The target is the bacterial small ribosomal subunit protein bS20.

Target sequence: MANHASAIKRHKQSEKRRERNTSVKSTVRTAVKKVKDAVAAGKADEAKTSLSNAVSELGKAASKGVIHRNNASRKAARLSKLVNEKAK

Starting nanobody, numbered sequentially along the chain: EVQLVESGGGLVQAGGSLRLFCAASGFTLSTYNVAWLRQAPGKRREWVALITTVSVAGYADSVKDRFTISRDNAKNTVSLQMNSLKPEDTAIYFCARFDEYGNELWGQGTQVTVSS

Here is the predicted structure of the unmutated complex.
């Protein structure tokens, strides 16, 4: 016998989780883009400031389970390398 | 033998301070991003702070302005200065290094206990 109220609750919780995850992923993408844009524009100070924010957002997303820890680590390392190469 | 070893954990009163150290042996730590993570009983391991290869740092919101991550390449270490400690900071603290391919090396962790 199906529990209709339980099914509705699971759906609402799933929708809430999906909306949060989408928002967190969008925040991460924006932060990563700001780093790449600052590097491309040759703005070293802005690139470092943007890198700090991107690293924090990646760490938060990984702690919330929105992205895998390995993905967050890989992106942070790649962004750091990009900033380091242009600062040279 | 390639390893990370955490130290500096212990029991401290709320409002107090503690400094953790992460020492690398068998490899050069300066070429890696290094993070501190923590795990409280029954909870997921969460990112606390990260320092990049260009010494740019990022922090979780819950520790921002209280914790400071630092790199000492001459000593091949990373440290975490923890001020204004709260009981909620009680956890096992791990340091980890990461490369651009997502490969990880973790220390065994050091216990931090903050009493009220």
């Amino acid at each position: 016998m199906a529990n209709h109220a339980s099914a509705i609750k699971r759906h609402k919780q799933s929708e809430k989780r999906r909306e949060r995850n989408t928002s967190v992923k969008s925040t991460v993408r924006t932060a990563v883009k700001k780093v790449k844009d600052a590097v491309a524009a040759g703005k070293a100070d802005e690139a470092k400031t943007s890198l700090s924010n991107a690293v924090s957002e990646l760490g938060k997303a990984a702690s919330k389970g929105v992205i895998h820890r390995n993905n967050a680590s890989r992106k942070a390392a790649r962004l750091s390398k990009l900033v380091n190469e242009k600062a040279k | 033998e390639v390893q990370l070893v955490e130290s500096g954990g212990g029991l401290v009163q709320a409002g107090g301070s503690l400094r953790l150290f992460c020492a690398a042996s068998g490899f050069t730590l300066s070429t890696y991003n290094v993070a501190w993570l923590r795990q409280a009983p029954g909870k997921r391991r969460e990112w606390v702070a990260l320092i990049t290869t260009v010494s740019v740092a990022g922090y979780a919101d819950s520790v921002k302005d209280r914790f400071t991550i630092s790199r000492d390449n001459a000593k091949n270490t990373v440290s975490l200065q923890m001020n204004s400690l709260k009981p909620e900071d009680t956890a096992i603290y791990f340091c980890a290094r990461f490369d651009e391919y997502g490969n990880e090396l973790w220390g065994q962790g050091t216990q931090v206990t903050v009493s009220s």

Every structure and outcome here comes from computation, so "better" and "worse" describe predictions rather than measured affinities.

Would the nanobody bind better or worse after mutating its Asn33 to Tyr and Val54 to Gln? Worse, by prediction. In CDR1, Asn33 hydrogen-bonds to the target's Ser80 and Ala76 backbone, while Val54 in CDR2 packs against target Asn84. The mutant has no reliable pose. A large ring may not fit at 33, but either mutation could be responsible.

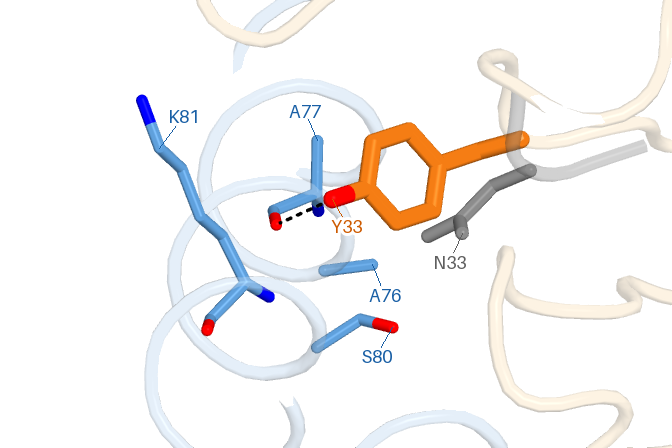
Asn33 to Tyr near target Ala76, Ala77, Ser80 and Lys81, with the old side chain gray, the new one orange and target residues blue. These views use one predicted model apiece and draw its polar contacts as dashes; a bond that most other predictions lack is treated as absent in the text.

Is Gly58 to Leu tolerated without loss of affinity? No, predicted affinity is lost. This CDR2 glycine grazes target Ser52, Val55 and Ser56, and the mutant cannot be placed with confidence. There is probably too little room for leucine.

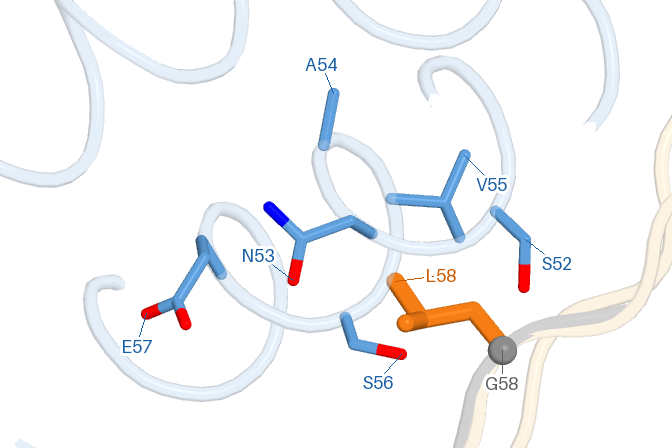
Gly58 to Leu, overlaid on the earlier pose, beside target Ser52 through Glu57.

Is the mutant with Asn33 to Tyr and Phe98 to Tyr stronger or weaker than the incumbent, the best design so far? Weaker, as modelled. Phe98 in CDR3 normally rests against target Ser73, but the mutant's pose is uncertain. Suspicion grows around Tyr33, now shared by two weaker mutants.

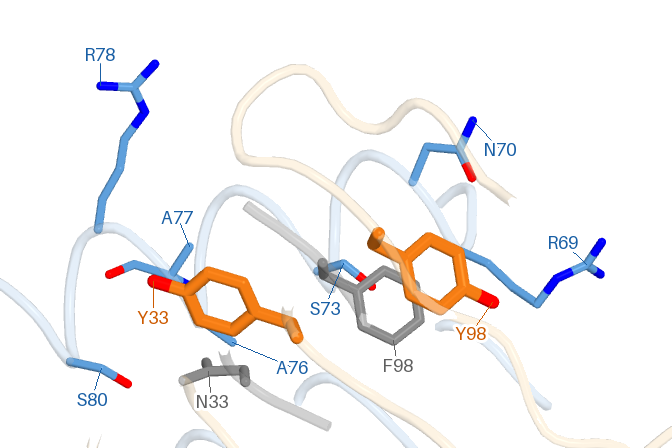
Asn33 to Tyr and Phe98 to Tyr, with target residues including Ser73, Ala76 and Ser80.

Would binding be better or worse after Val56 to Tyr and Glu104 to Gln? Worse, the prediction says. Val56 in CDR2 nestles against target Lys48, Leu51 and Ser52, and Glu104 in CDR3 forms a salt bridge with target Arg69. No dependable pose emerges, perhaps because the ring crowds the first site or the amide lacks the charge for the second.

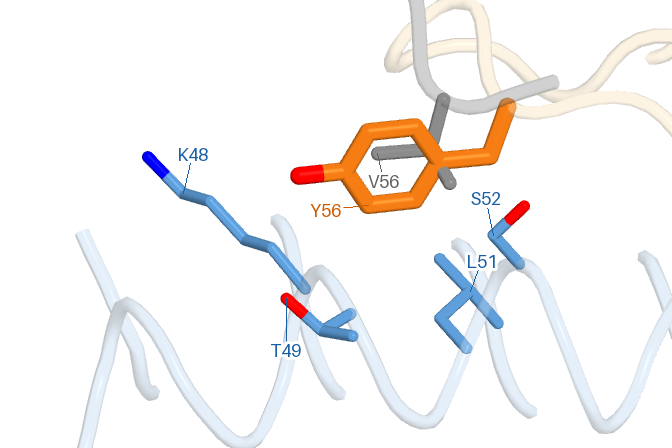
Val56 to Tyr beside target Lys48, Thr49, Leu51 and Ser52.

Are Asn33 to Met and Glu104 to Leu tolerated? No, computed affinity falls. Neither hydrophobic replacement can reproduce the original polar contacts, the hydrogen bonds around target Ser80 and the salt bridge to Arg69. Either loss might explain why the model finds no convincing placement.

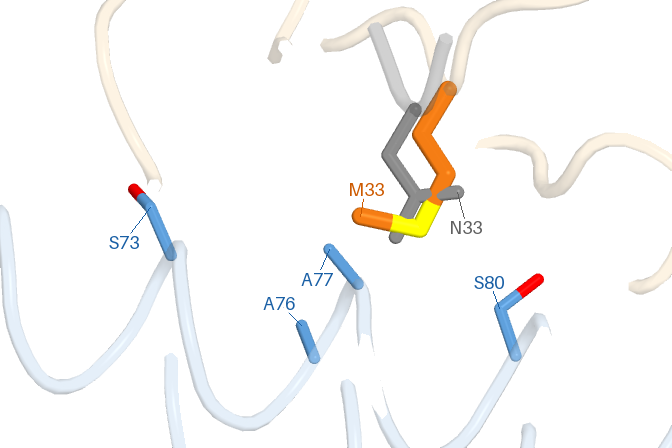
Asn33 to Met near target Ser73, Ala76, Ala77 and Ser80.

Is the Val56 to Ile mutant stronger or weaker than the incumbent? Neither, it is predicted to be about on par. Isoleucine covers the same target residues, Lys48, Leu51 and Ser52, so its extra carbon seems to add little. The binder's Arg45 also comes near the like-charged target Arg69. The incumbent stays.

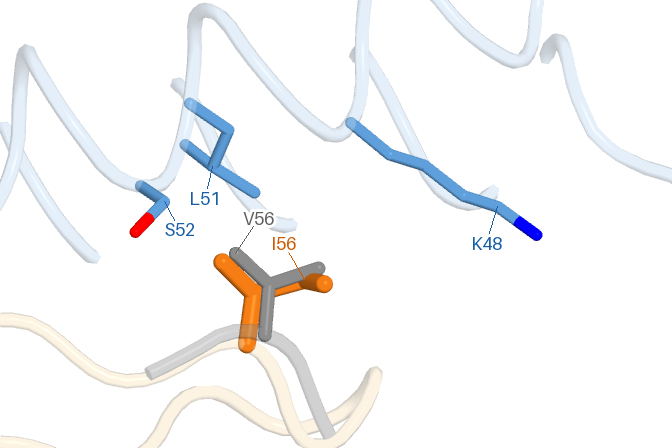
Val56 to Ile beside target Lys48, Leu51 and Ser52.

Would the nanobody bind better or worse after Asn33 to His and Val54 to Asn? Worse, according to the model, which offers no trustworthy pose. Histidine may lack the geometry to hydrogen-bond with target Ala76 and Ser80, and asparagine gives up the hydrophobic surface that valine presents to target Asn84.

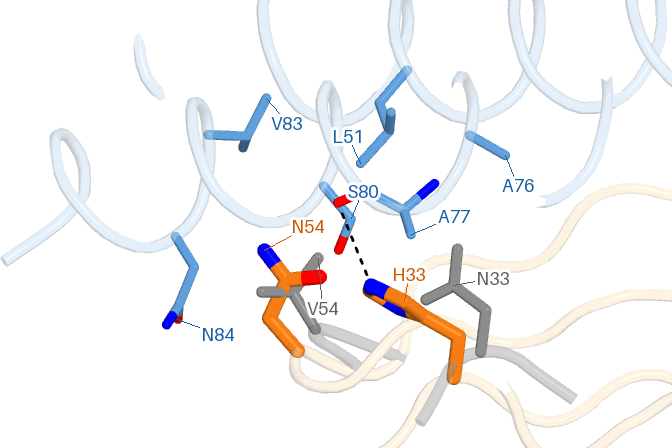
Asn33 to His and Val54 to Asn, with target residues including Ala76, Ser80 and Asn84.

Does affinity survive Asn33 to Ser and Tyr59 to Ser? No, it is expected to drop, and the pose becomes unreliable. Serine may be too short to replace Asn33's hydrogen bonds. Tyr59 in CDR2 meets target Ser56 through a backbone hydrogen bond, which serine could in principle keep, though the ring may help position it.

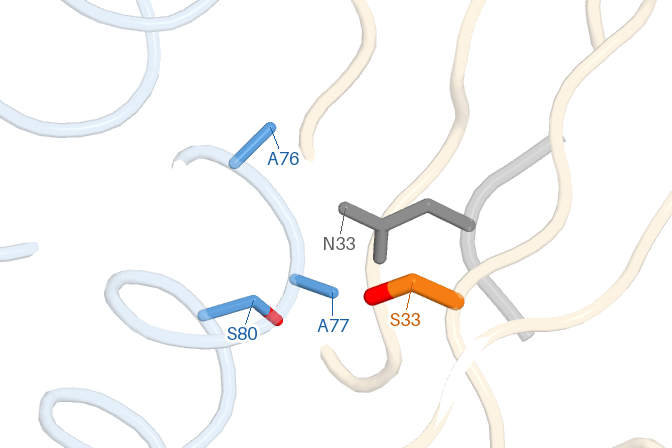
Asn33 to Ser near target Ala76, Ala77 and Ser80.

Is the mutant with Ala57 to Val and Asp99 to Ala stronger or weaker? Neither, it is modelled as comparable. In CDR2, position 57 loses its backbone hydrogen bond to target Ser52 and makes no lasting contact. In CDR3, Asp99 only brushes target Ser73, Arg74 and Ala77, and alanine brushes just Ala77. These contacts appear dispensable, and the incumbent remains.

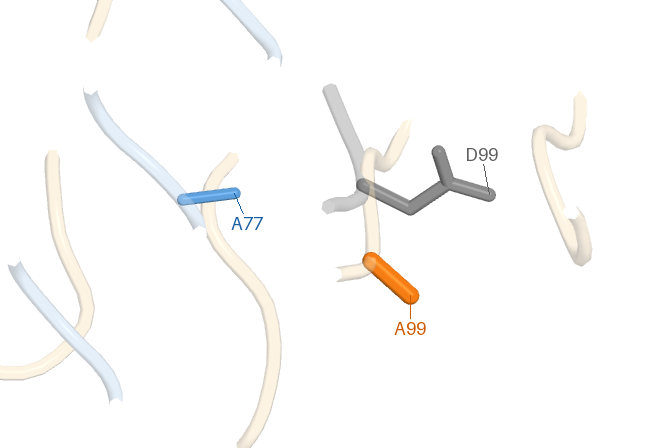
Asp99 to Ala beside target Ala77.

Would binding be better or worse after Leu50 to Phe and Phe98 to Thr? Neither, it should be similar by prediction. Phe50 in CDR2 packs on target Val55 as leucine does, and Thr98 still reaches target Ser73. Neither mutation is kept, but a ring at 98 looks unnecessary.

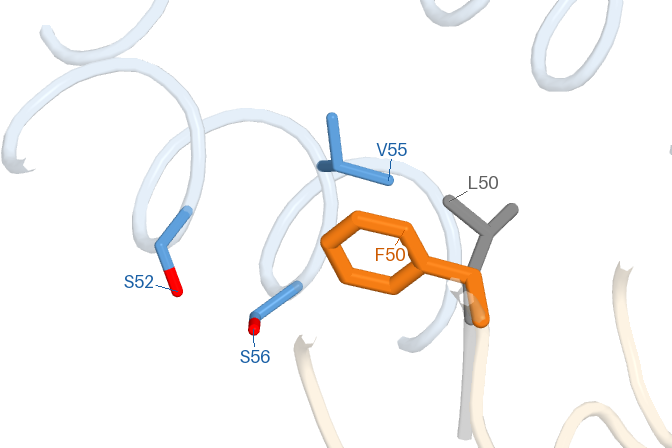
Leu50 to Phe near target Ser52, Val55 and Ser56.

Are Gly58 to Arg and Phe98 to Ile tolerated? No, predicted affinity suffers, and no credible pose is found. Isoleucine's effect beside target Ser73 is unknown, but arginine, like leucine before it, probably overfills the gap between position 58 and the target helix at Val55.

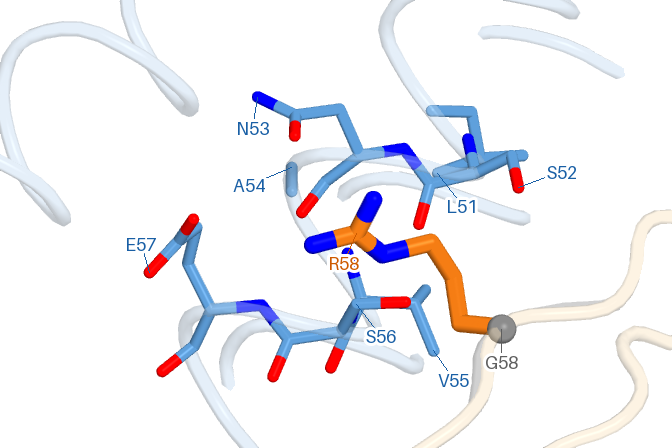
Gly58 to Arg, overlaid on the earlier pose, beside target Leu51 through Glu57.

Is the mutant with Thr53 to Gly and Glu100 to Arg stronger or weaker? Weaker, by computation, with its placement in doubt. Thr53 in CDR2 only skims target Ser80. Glu100 in CDR3 packs on target Ala77, shares a backbone hydrogen bond with Arg78 and forms a salt bridge with Lys81. A positive charge among those basic residues is the likelier cause, though glycine could also loosen CDR2.

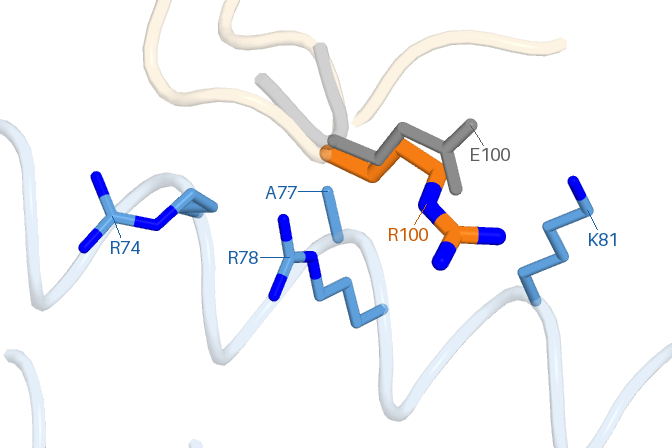
Glu100 to Arg, overlaid on the earlier pose, near target Arg74, Ala77, Arg78 and Lys81.

Would binding be better or worse after Thr53 to Ile and Val54 to Ile? Better, the model predicts. Position 54 extends its packing from target Asn84 alone to Leu51 and Val83 as well, while Ile53 lightly touches Ser80, Lys81 and Asn84. Fuller cover of this hydrophobic patch plausibly explains the gain, though the two contributions cannot be separated. This mutant becomes the incumbent.

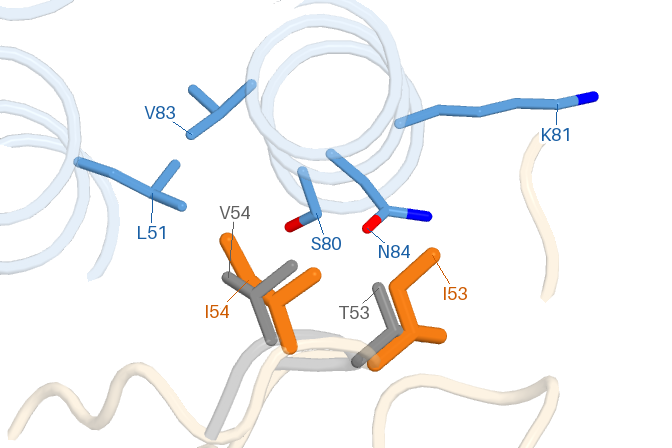
Thr53 to Ile and Val54 to Ile, with target Leu51, Ser80, Lys81, Val83 and Asn84.

Are Ile54 to Tyr and Phe98 to Tyr tolerated? No, modelled affinity declines. Tyr54 leaves target Leu51 and Val83 to lie against Ser80, Lys81 and Asn84, while Tyr98 adds target Asn70 to its Ser73 contact. Binder Leu50 reaches Ser73, and binder Arg45 approaches target Arg69. Abandoning the hydrophobic patch may outweigh the added contacts.

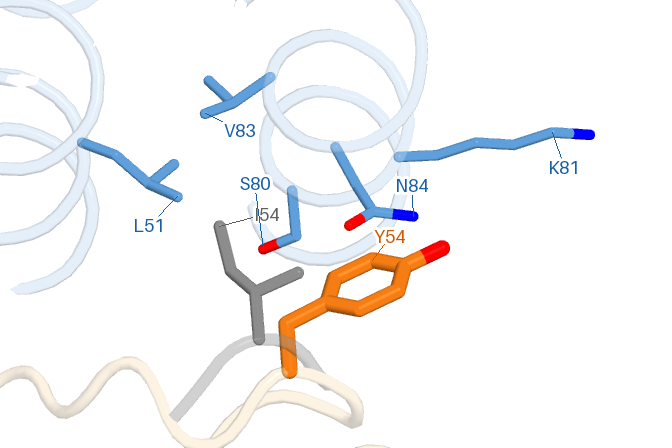
Ile54 to Tyr among target Leu51, Ser80, Lys81, Val83 and Asn84.

Is the mutant with Leu50 to Ile and Asn103 to Asp stronger or weaker than the incumbent? Far stronger, as predicted. The mutated residues' contacts hardly explain it: position 50 still packs on target Val55, and 103 in CDR3 has no persistent contact before or after. However, binder Phe98 gains packing on target Ala77, and Glu100 on Ala77 and Arg78. CDR3 may settle closer, and added negative charge may suit this basic target. Both mutations carry forward.

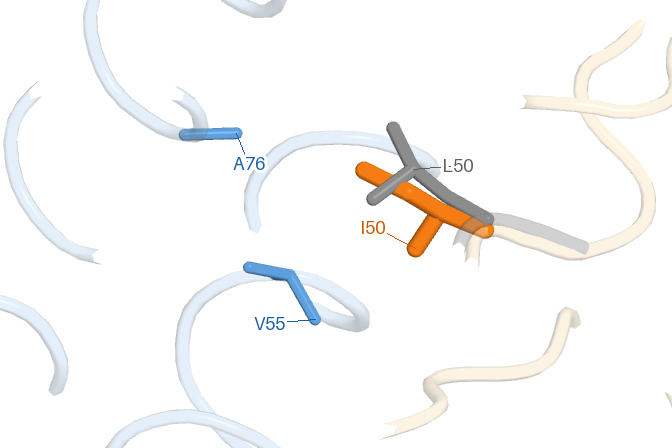
Leu50 to Ile near target Val55 and Ala76.

Would binding be better or worse after Phe98 to Gly? Better, by prediction, so glycine joins the incumbent. The ring's packing on target Ser73 and Ala77 dwindles to a slight touch of Ser73, and binder Asn33 and Glu100 also stop packing on Ala77. Lost contacts do not account for a gain, but removing the ring may relieve crowding or free the loop.

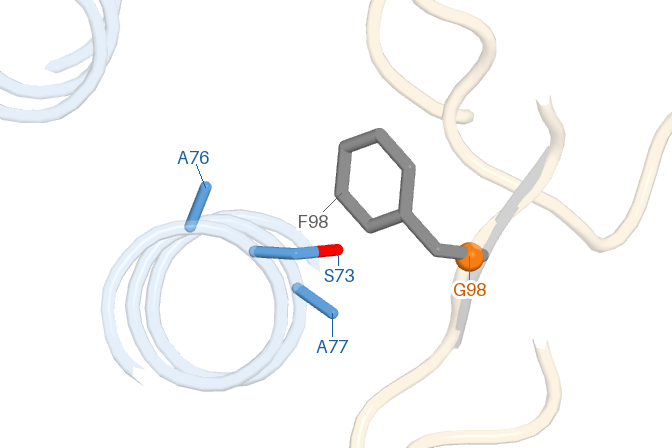
Phe98 to Gly near target Ser73, Ala76 and Ala77.

Is Val56 to Ile tolerated in this incumbent? Yes, with predicted affinity about unchanged. Once again, both side chains pack against target Lys48, Leu51 and Ser52, suggesting that valine already fills the site adequately. Valine is retained.

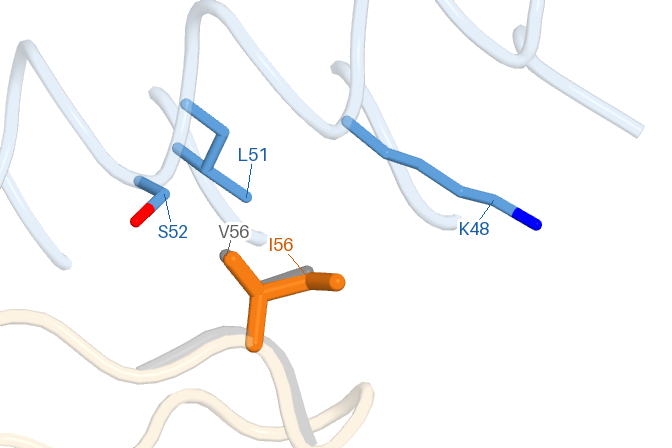
Val56 to Ile with target Lys48, Leu51 and Ser52.

Is the mutant with Thr52 to Leu and Ala57 to Thr stronger or weaker? Far weaker, as computed. In CDR2, position 52 widens its packing from target Ser80 to include Leu51 and Val55, and Thr57 keeps the backbone hydrogen bond to target Ser52. Yet binder Asn33 loses its hydrogen bond to Ser80, and Ile53 its packing on Ser80 and Asn84. Leucine may wedge these neighbors away, although it is not tested alone.

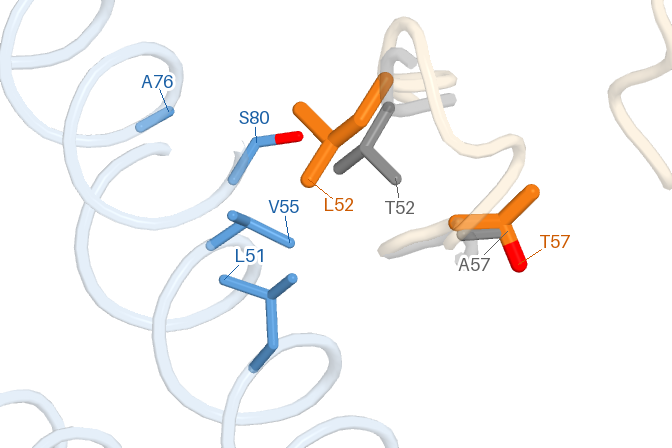
Thr52 to Leu and Ala57 to Thr, with target Leu51, Val55, Ala76 and Ser80.

The best design overall carries Leu50 to Ile, Thr53 to Ile, Val54 to Ile, Phe98 to Gly and Asn103 to Asp. It is predicted to bind far better than the starting nanobody, with a confidently modelled interface.

Its sequence is: EVQLVESGGGLVQAGGSLRLFCAASGFTLSTYNVAWLRQAPGKRREWVAIITIISVAGYADSVKDRFTISRDNAKNTVSLQMNSLKPEDTAIYFCARGDEYGDELWGQGTQVTVSS

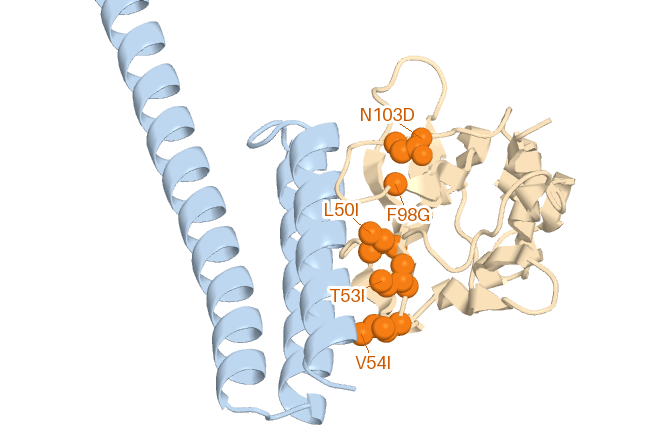
The whole final complex, with the target pale blue, the binder pale orange and side chains that differ from the start as orange spheres.

Against this helical surface, the predictions favor branched aliphatic side chains on the binder: Ile50 on target Val55, Ile53 on Ser80 and Asn84, Ile54 on Leu51, Val83 and Asn84, and valine or isoleucine at 56 on Lys48, Leu51 and Ser52. Acidic residues meet the target's positive charges, with binder Asp61, Glu100 and Glu104 paired to Lys60, Lys81 and Arg69, respectively. Framework Trp47 packs on target Ser56, Gly59 and Lys60, and Trp106 on Arg69, while backbone hydrogen bonds link binder positions 47, 57 and 59 to target Ser63, Ser52 and Ser56.

The predictions also favor glycine at binder positions 58 and 98, and keeping Asn33 and Thr52 beside target Ser80. Bulk at 58 is the clearest thing to avoid. On the less certain evidence of paired mutations, they also disfavor replacing Asn33, enlarging Thr52, placing tyrosine at 54 or 56, and removing the negative charge at 100 or 104.